# Fitting a nanobody to an acidic and aromatic patch on a DUF2625 protein

How do you cover a hydrophobic patch without leaving the carboxylates around it short of partners? That is the problem posed by this site on a DUF2625 domain-containing protein from Myxococcota. All structures and binding outcomes here are computed, with no measurements behind them.

Target: MPVSREDGQRTLESLQVSTRSPMGALAFHTGGLLVDHGWLRILGGGCDEFPRALDRWNHVGATPRCHHGLLIADDLVGGFFAWFREPRTIHYLAPDTLEWEDLGFGYTDWLRWTFTEAFRTFASDFRWDGWEKEVPRADQALGIYPPLFTEKSHISKRARRAVPIDEVWLLINQFADQLRTE

Starting nanobody: QVQLVESGGGVVQTGDSLMLSCTVSGHTSGIQAVGWFRQTPRKQREFVAAIRLENDHPIYGNSVKGRFTVSRDNAKNMVYLRMNSLKPEDTAVYFCAVIASLYPRYSKESDYDYWGQGTQVTVSS

The predicted pose of the binder on its target:
């Protein structure tokens, strides 16, 4: 997706990265990427069709949105990808476990992986027939009820509706906090 | 067709250390990771640790992080689980297993393609 030169430059400067890094190049040259028919949303510099920038979504320069590192992407079912500071790998906050799962990739290898058959297999665990027709705007995900971390009923039998992604982020963390204190 | 053999199990006391070995043989090309799981009689298998073979990156379950270390000897096709500061709660049958696909959900038992027979670890109080 296209990004304005001004928005791309602002994103690079806020993150203090250059276009020599894959993340810097993506933020400077794109508003973000929609992968696999819009299942996965990879954050970039922001644009009209992808109205979240990597730096602004993460609150760079303020209290960070994710305490572990930088949120770099999310998927249709409310899973979140973050580049952790320690270990320095991509982790997935899984909606079915409510835990950050270490994927063992650095950013570049993770990005390549998202374009492979292996990613589609990873994603298929959360899919249902016709999911492509339910893809919301890039600043939304599907709120799923009952939540995926409850009973193991198939997702096709659950209610789904578009919810703003910031509300999905708050809700998944609230559920994760509740389960850890019980 | 991959064969996995665990060794090094036994009876130890609380606070002791123990090292388990997993020998991986057979058609080993394409193996992406080796993982360790453990099971008590009344519970599902619990993820313990895994190691990605591409970059030797270790991944740990929350209950063992900081106490256990996973490593490998590439020349001998062996993977090790060093268990320090053992507690009675660590008593279980320990299994090694492999993922033969690029499937990074290392804690997910159903993603592992081949399993060993298990080795008993008993930690007395």
């Amino acid at each position: 997706m296209p990004v304005s030169r001004e928005d791309g430059q602002r994103t690079l400067e806020s993150l203090q990265v250059s276009t020599r890094s894959p993340m810097g190049a993506l933020a400077f040259h794109t508003g973000g990427l929609l992968v696999d028919h819009g299942w996965l949303r990879i954050l970039g510099g922001g644009c009209d069709e992808f109205p979240r920038a990597l730096d602004r979504w993460n609150h760079v320069g303020a209290t960070p949105r994710c305490h572990h590192g930088l949120l770099i992407a999310d998927d249709l079912v409310g899973g979140f990808f973050a580049w952790f500071r320690e270990p320095r790998t991509i982790h997935y906050l899984a909606p079915d476990t409510l835990e950050w799962e270490d994927l063992g990739f650095g950013y570049t290898d993770w990005l390549r992986w998202t374009f492979t058959e292996a990613f589609r297999t990873f994603a298929s665990d959360f899919r249902w027939d016709g999911w492509e027709k339910e893809v919301p705007r890039a600043d939304q995900a599907l709120g799923i009820y009952p939540p995926l971390f409850t009973e193991k009923s198939h997702i096709s039998k659950r209610a789904r509706r578009a919810v703003p992604i910031d509300e999905v982020w708050l809700l998944i963390n609230q559920f994760a906090d509740q389960l850890r204190t019980e | 067709q991959v064969q996995l053999v665990e060794s090094g199990g036994g009876v130890v006391q609380t606070g002791d250390s123990l090292m388990l070995s997993c020998t991986v043989s057979g058609h080993t090309s394409g193996i992406q990771a080796v993982g360790w799981f453990r099971q008590t009689p009344r519970k599902q298998r619990e993820f313990v640790a895994a190691i990605r073979l591409e970059n030797d990156h270790p991944i740990y379950g929350n209950s063992v992080k900081g106490r256990f270390t996973v490593s490998r000897d590439n020349a001998k096709n062996m993977v090790y689980l060093r268990m320090n500061s053992l507690k009675p709660e660590d008593t279980a049958v320990y299994f090694c297993a492999v993922i033969a696909s690029l499937y990074p959900r290392y804690s997910k038992e159903s993603d592992y393609d081949y399993w060993g027979q298990g080795t008993q670890v008993t930690v007395s109080s």

Numbering runs sequentially along each chain, not by an antibody scheme, and residues are the nanobody's unless marked as the target's. Each step modifies the parent sequence, meaning the best design so far.

## The arginines of CDR2 and CDR3

The prediction for Arg52Gln + Arg105Leu is that binding goes far down. In the parent sequence, Arg52 hydrogen-bonds to the backbone of target Gly104, while Arg105 pairs with target Asp96 and Glu101 and rests on target Phe122. Leucine cannot form those salt bridges, a plausible cost, although the variant has no reliable pose to inspect.

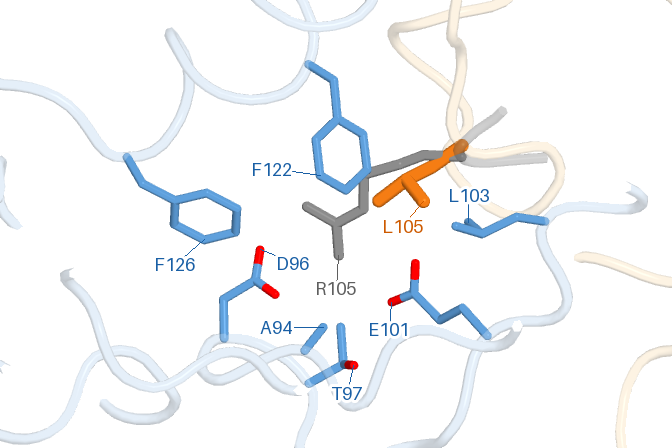
Arg105Leu overlaid on the parent pose near target Asp96, Glu101 and Phe122, with the old side chain gray, the new one orange and target residues blue. These views use one predicted model apiece and draw its polar contacts as dashes; a bond that most other predictions lack is treated as absent in the text.

When Arg52Trp + Tyr103His + Ser107Tyr enters the parent sequence, predicted binding is greatly weakened. Tyr103 normally lies against target Thr121 and Phe122, and Ser107 grazes target Glu101. No convincing complex emerges, perhaps because the new rings at 52 and 107 are hard to accommodate.

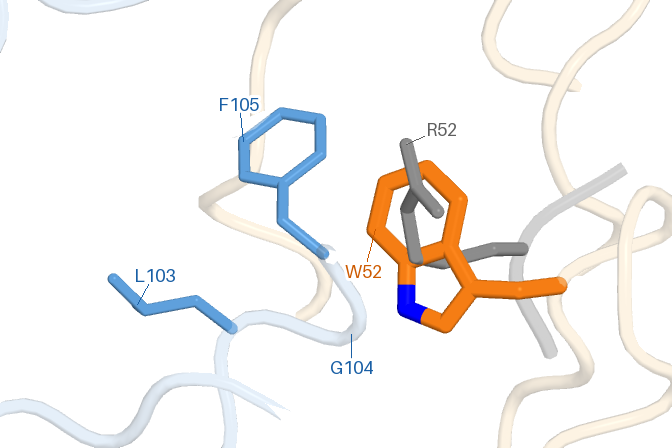
Arg52Trp beside target Leu103, Gly104 and Phe105.

Pro58Phe + Arg105Leu + Lys108Arg likely disfavors complex formation, and strongly. Arginine could in principle keep Lys108's salt bridge to target Asp125, but position 105 again loses its charge, and removing Pro58 may loosen CDR2. The variant's placement is uncertain.

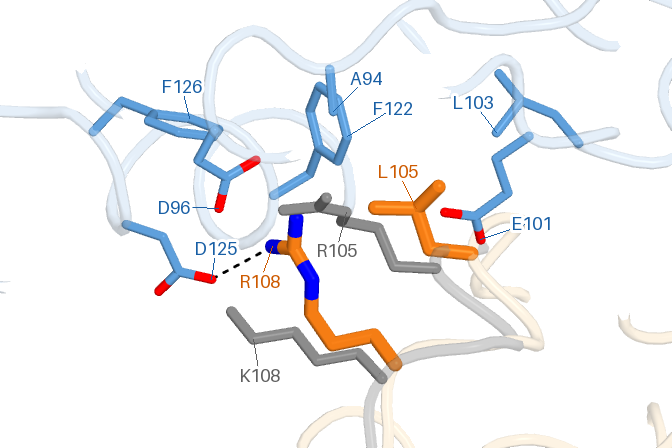
Arg105Leu and Lys108Arg near target Asp96, Glu101 and Asp125.

## The hydrophobic center

For Arg52Leu + Ser101Thr + Tyr103His, the predicted effect is favorable, and all three are carried forward. Leu52 still touches target Gly104, but the hydrogen bonds from positions 52 and 55 to that backbone disappear. His103 only brushes target Thr121, and position 101 has no persistent contact before or after. The contacts do not explain the gain, but those hydrogen bonds appear dispensable.

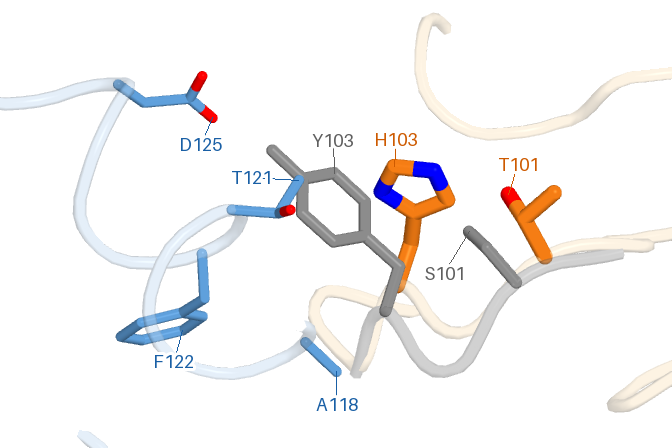
Tyr103His and Ser101Thr with target Thr121, Phe122 and Asp125.

Ile99Gln + Leu102Phe is expected to improve binding, and joins the parent sequence. Leu102 reaches only target Ala118, whereas Phe102 also meets target Phe105, and His103 now settles against target Phe122. Position 99 stays off the interface. Better aromatic packing may outweigh the loss of Lys108's bridge to target Asp125 and some CDR2 contact, though neither replacement is tested alone.

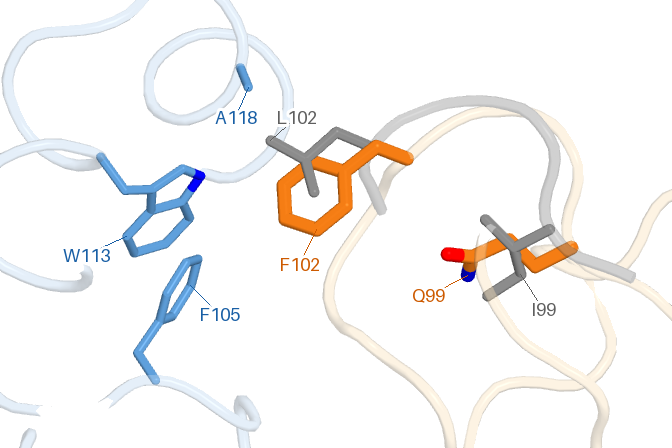
Leu102Phe and Ile99Gln with target Phe105, Trp113 and Ala118.

The call for Pro104Phe + Tyr106Leu is a steep drop in predicted binding. Pro104 nestles among target Phe105, Trp113 and Phe122, while Tyr106 covers target Leu103. The variant finds no dependable pose. Proline probably supplies both a compact fit and a loop shape that phenylalanine cannot reproduce.

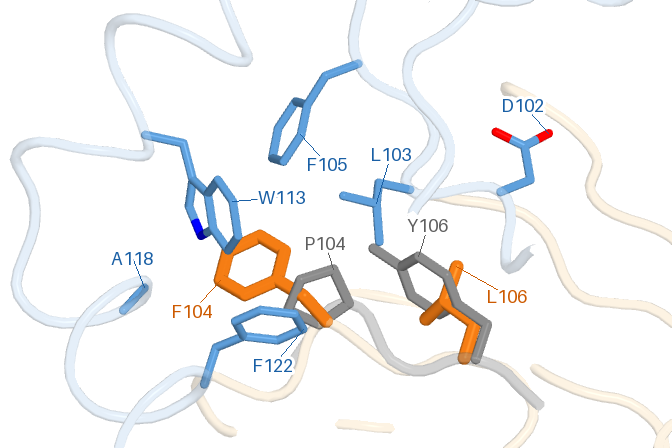
Pro104Phe and Tyr106Leu among target Leu103, Phe105, Trp113 and Phe122.

With Arg105Tyr + Tyr106Lys + Ser107Tyr introduced, modelled binding is much weaker. The positive charge moves from its seat between target Asp96 and Glu101 to a position facing target Leu103. That looks like a poor match at both places, although the resulting geometry is unresolved.

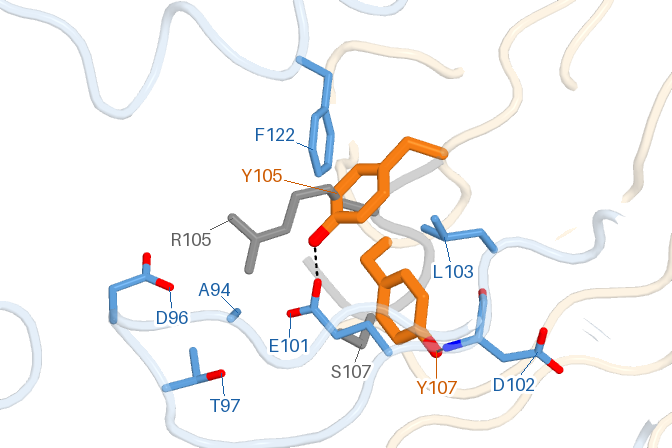
Arg105Tyr and Ser107Tyr near target Asp96, Glu101 and Leu103.

## The CDR2 edge and Phe102

His57Tyr + Ile59Trp + Phe102Trp is predicted to strongly disfavor the complex. His57 touches target Pro87 and hydrogen-bonds to target Asp102, against which Ile59 also sits. Enlarging both along with Phe102 may crowd the interface, and no trustworthy arrangement is found.

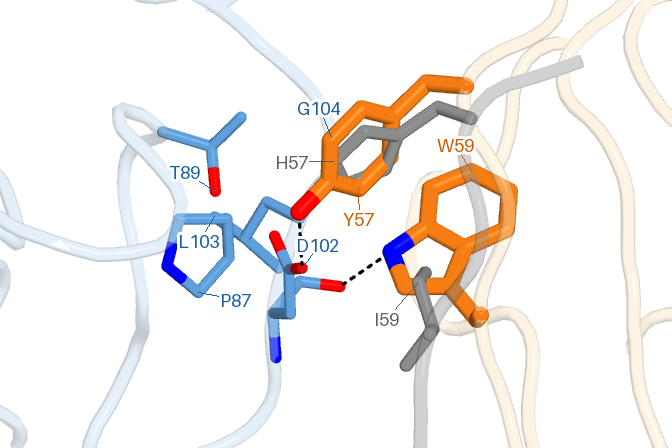
His57Tyr and Ile59Trp beside target Pro87, Thr89 and Asp102.

For Ile59Leu + Phe102Ile, the computed effect on binding is unfavorable. Leu59 keeps the contact with target Asp102, but Ile102 loses target Ala118 and scarcely reaches target Phe105. His103 and Pro104 both leave target Phe122. New hydrogen bonds, from Asn62 to target Glu99 and Tyr106 to the backbone of target Leu103, apparently cannot repay the thinner packing.

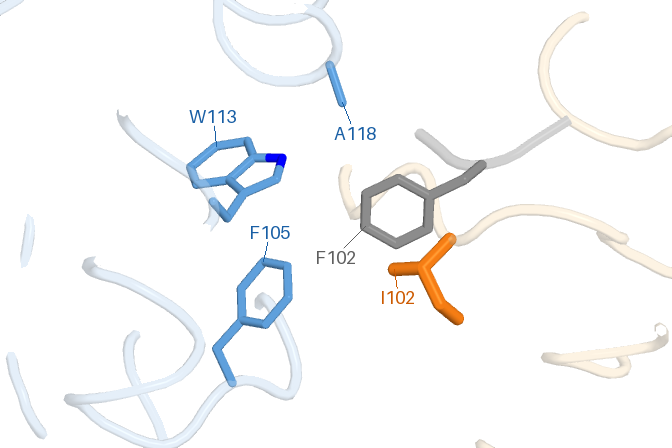
Phe102Ile with target Phe105, Trp113 and Ala118.

## The acidic rim and the CDR3 tip

His57Asp + Arg105Ser is expected to weaken binding severely. Aspartate would put a negative charge beside target Asp102, while serine cannot replace arginine's salt bridges. Both clash with the site's acidic character, though the model offers no firm pose to confirm this.

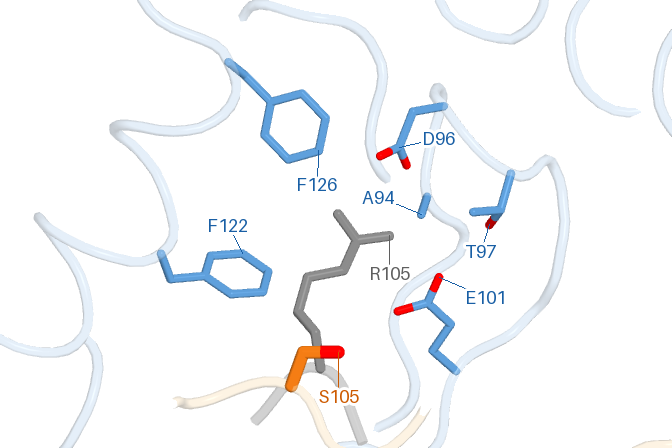
Arg105Ser overlaid on the parent pose near target Asp96, Glu101 and Phe122.

The forecast for His57Asp + Ser107Arg + Lys108Arg is that binding falls sharply. In this parent sequence, Lys108 pairs with target Asp96. Keeping Arg105 and adding another positive charge does not secure a defined complex, so repulsion between Asp57 and target Asp102 remains a suspect, as does the bulk of the new arginines.

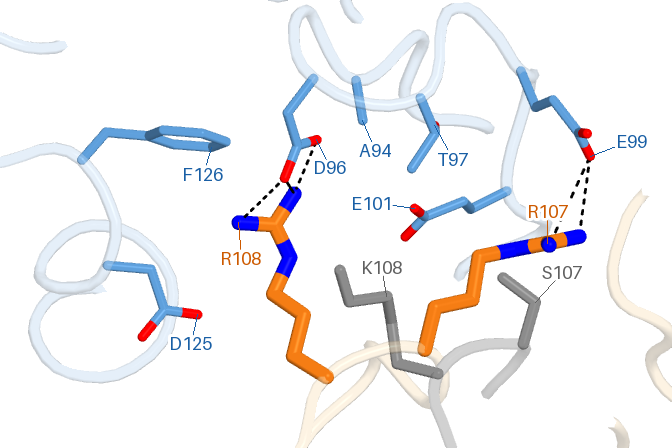
Lys108Arg and Ser107Arg near target Asp96, Glu99, Glu101 and Asp125.

When Leu52Gly + Pro104Phe + Arg105Trp is introduced, predicted binding is far weaker. Leu52 only skims target Gly104, so suspicion falls mainly on the two large rings, which replace the snug proline and the charged arginine. The nanobody cannot be placed reliably.

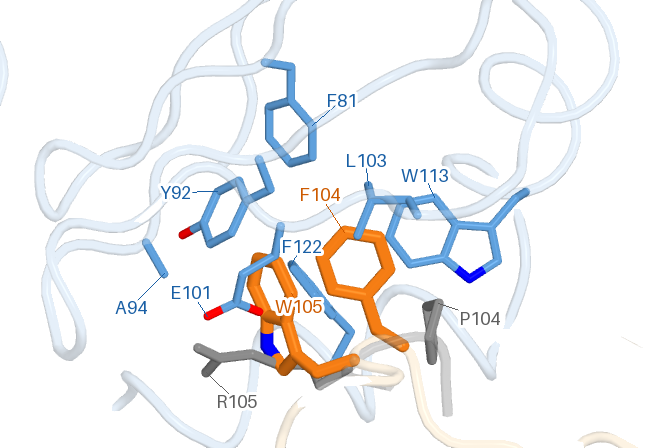
Pro104Phe and Arg105Trp overlaid on the parent pose near target Glu101, Trp113 and Phe122.

Phe102Val + Pro104Gly + Arg105Lys likely works heavily against complex formation. Val102 keeps target Phe105 but loses target Ala118, and Gly104 makes only glancing contact with the aromatic cluster. Lys105 still lies on target Phe122 yet forms neither salt bridge. Charge alone seems insufficient here, perhaps because arginine's broad guanidinium is better at spanning two carboxylates.

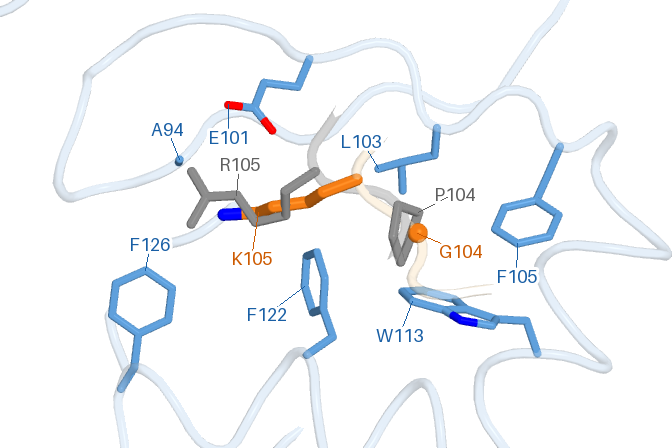
Arg105Lys and Pro104Gly with target Glu101, Phe105, Trp113 and Phe122.

## The target strand and the periphery

For Pro58Asp + Ile59Tyr + Ser107Tyr, the predicted effect is strongly unfavorable. The original residues line an acidic strand, with Pro58 and Ile59 by target Asp102 and Ser107 by target Glu101. An extra carboxylate and two rings may bring repulsion and crowding, but there is no clear pose to check.

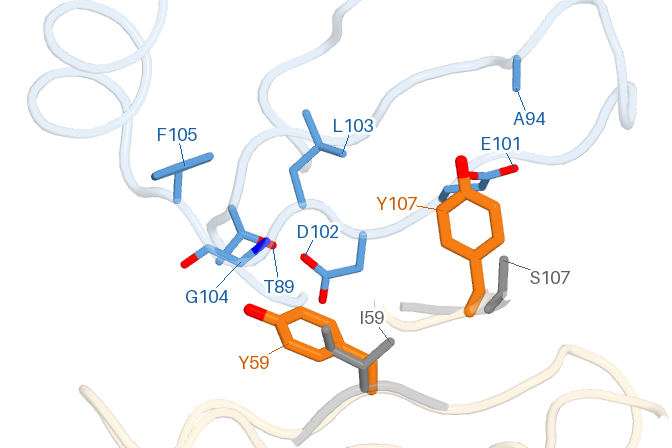
Ser107Tyr and Ile59Tyr overlaid on the parent pose near target Glu101, Asp102 and Leu103.

His103Ala + Tyr106His + Ser107Arg is expected to weaken binding greatly. Several polar contacts are gained: Arg107 pairs with target Glu99, Lys108 regains target Asp125, and His106 hydrogen-bonds to the backbone of target Leu103 while keeping its packing there. However, Ala103 loses target Phe122 and Pro104 loses target Phe105, again suggesting that central packing matters more.

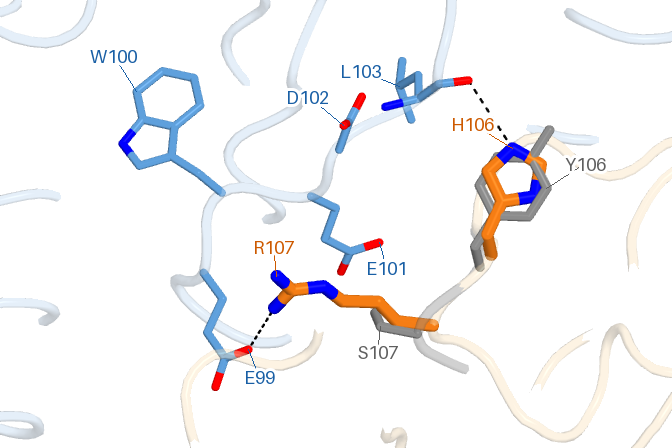
Tyr106His and Ser107Arg beside target Glu99, Glu101 and Leu103.

The call for Leu53Trp + Asp111Asn + Asp113Asn is that predicted binding goes up, making this the new parent sequence. None of these positions holds a lasting target contact before or after, so contacts do not explain it. Removing two negative charges may ease the approach to an acidic surface, but a contribution from Trp53 cannot be separated out.

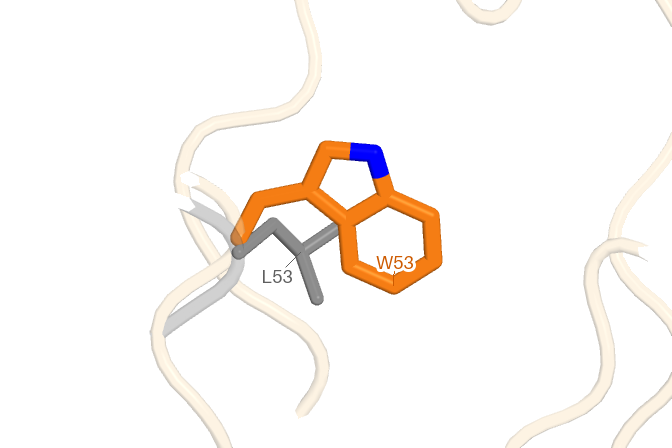
Leu53Trp, with no target residue near enough to draw.

Once Leu52Phe + Arg105Gly + Ser107Asp is introduced, computed binding is drastically weakened. Glycine removes the side chain linking target Asp96, Glu101 and Phe122, while Asp107 would sit near the like charge of target Glu101. Either could help explain why no credible pose remains.

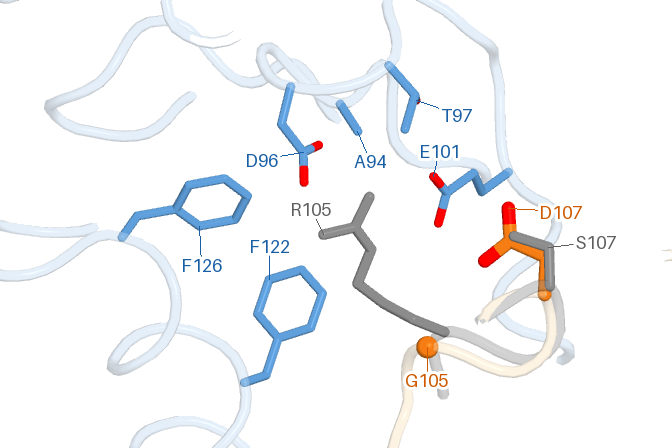
Arg105Gly and Ser107Asp overlaid on the parent pose near target Asp96, Glu101 and Phe122.

## The whole interface

The best design carries Arg52Leu + Leu53Trp + Ile99Gln + Ser101Thr + Leu102Phe + Tyr103His + Asp111Asn + Asp113Asn. It is predicted to bind far better than the start, with a confidently modelled interface.

Its sequence: QVQLVESGGGVVQTGDSLMLSCTVSGHTSGIQAVGWFRQTPRKQREFVAAILWENDHPIYGNSVKGRFTVSRDNAKNMVYLRMNSLKPEDTAVYFCAVQATFHPRYSKESNYNYWGQGTQVTVSS

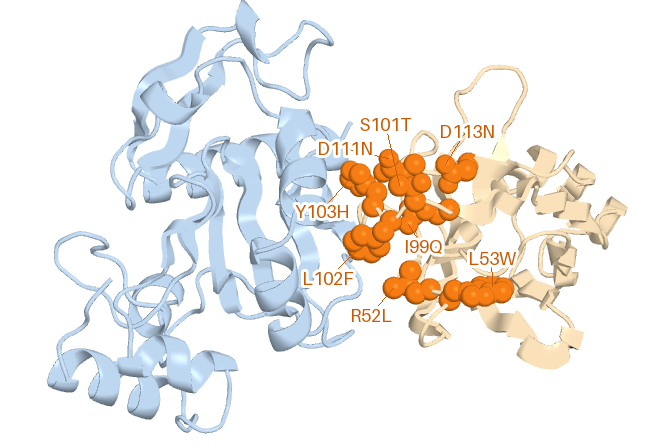
The final complex, with the target pale blue, the nanobody pale orange and side chains that differ from the start as orange spheres.

The predictions favor a CDR3 that covers the hydrophobic center closely. That means an aromatic Phe102 on target Phe105 and Ala118, a compact Pro104 within the aromatic cluster, and Tyr106 over target Leu103. His103 suits the boundary, touching target Phe122 and, in this design, hydrogen-bonding to target Asp125.

At the rim, they favor Arg105 between target Asp96 and Glu101, with Lys108 also engaging target Asp96. CDR2 meets target Asp102 with a hydrogen-bonding His57 and an aliphatic Ile59.

Because replacements always come in groups, the cautions are inferences. The predictions discourage replacing Pro104 or Arg105, shrinking the rings at 102 and 103 to aliphatic side chains, adding acids or bulk along the target strand, and trading central packing for extra polar contacts at the edge.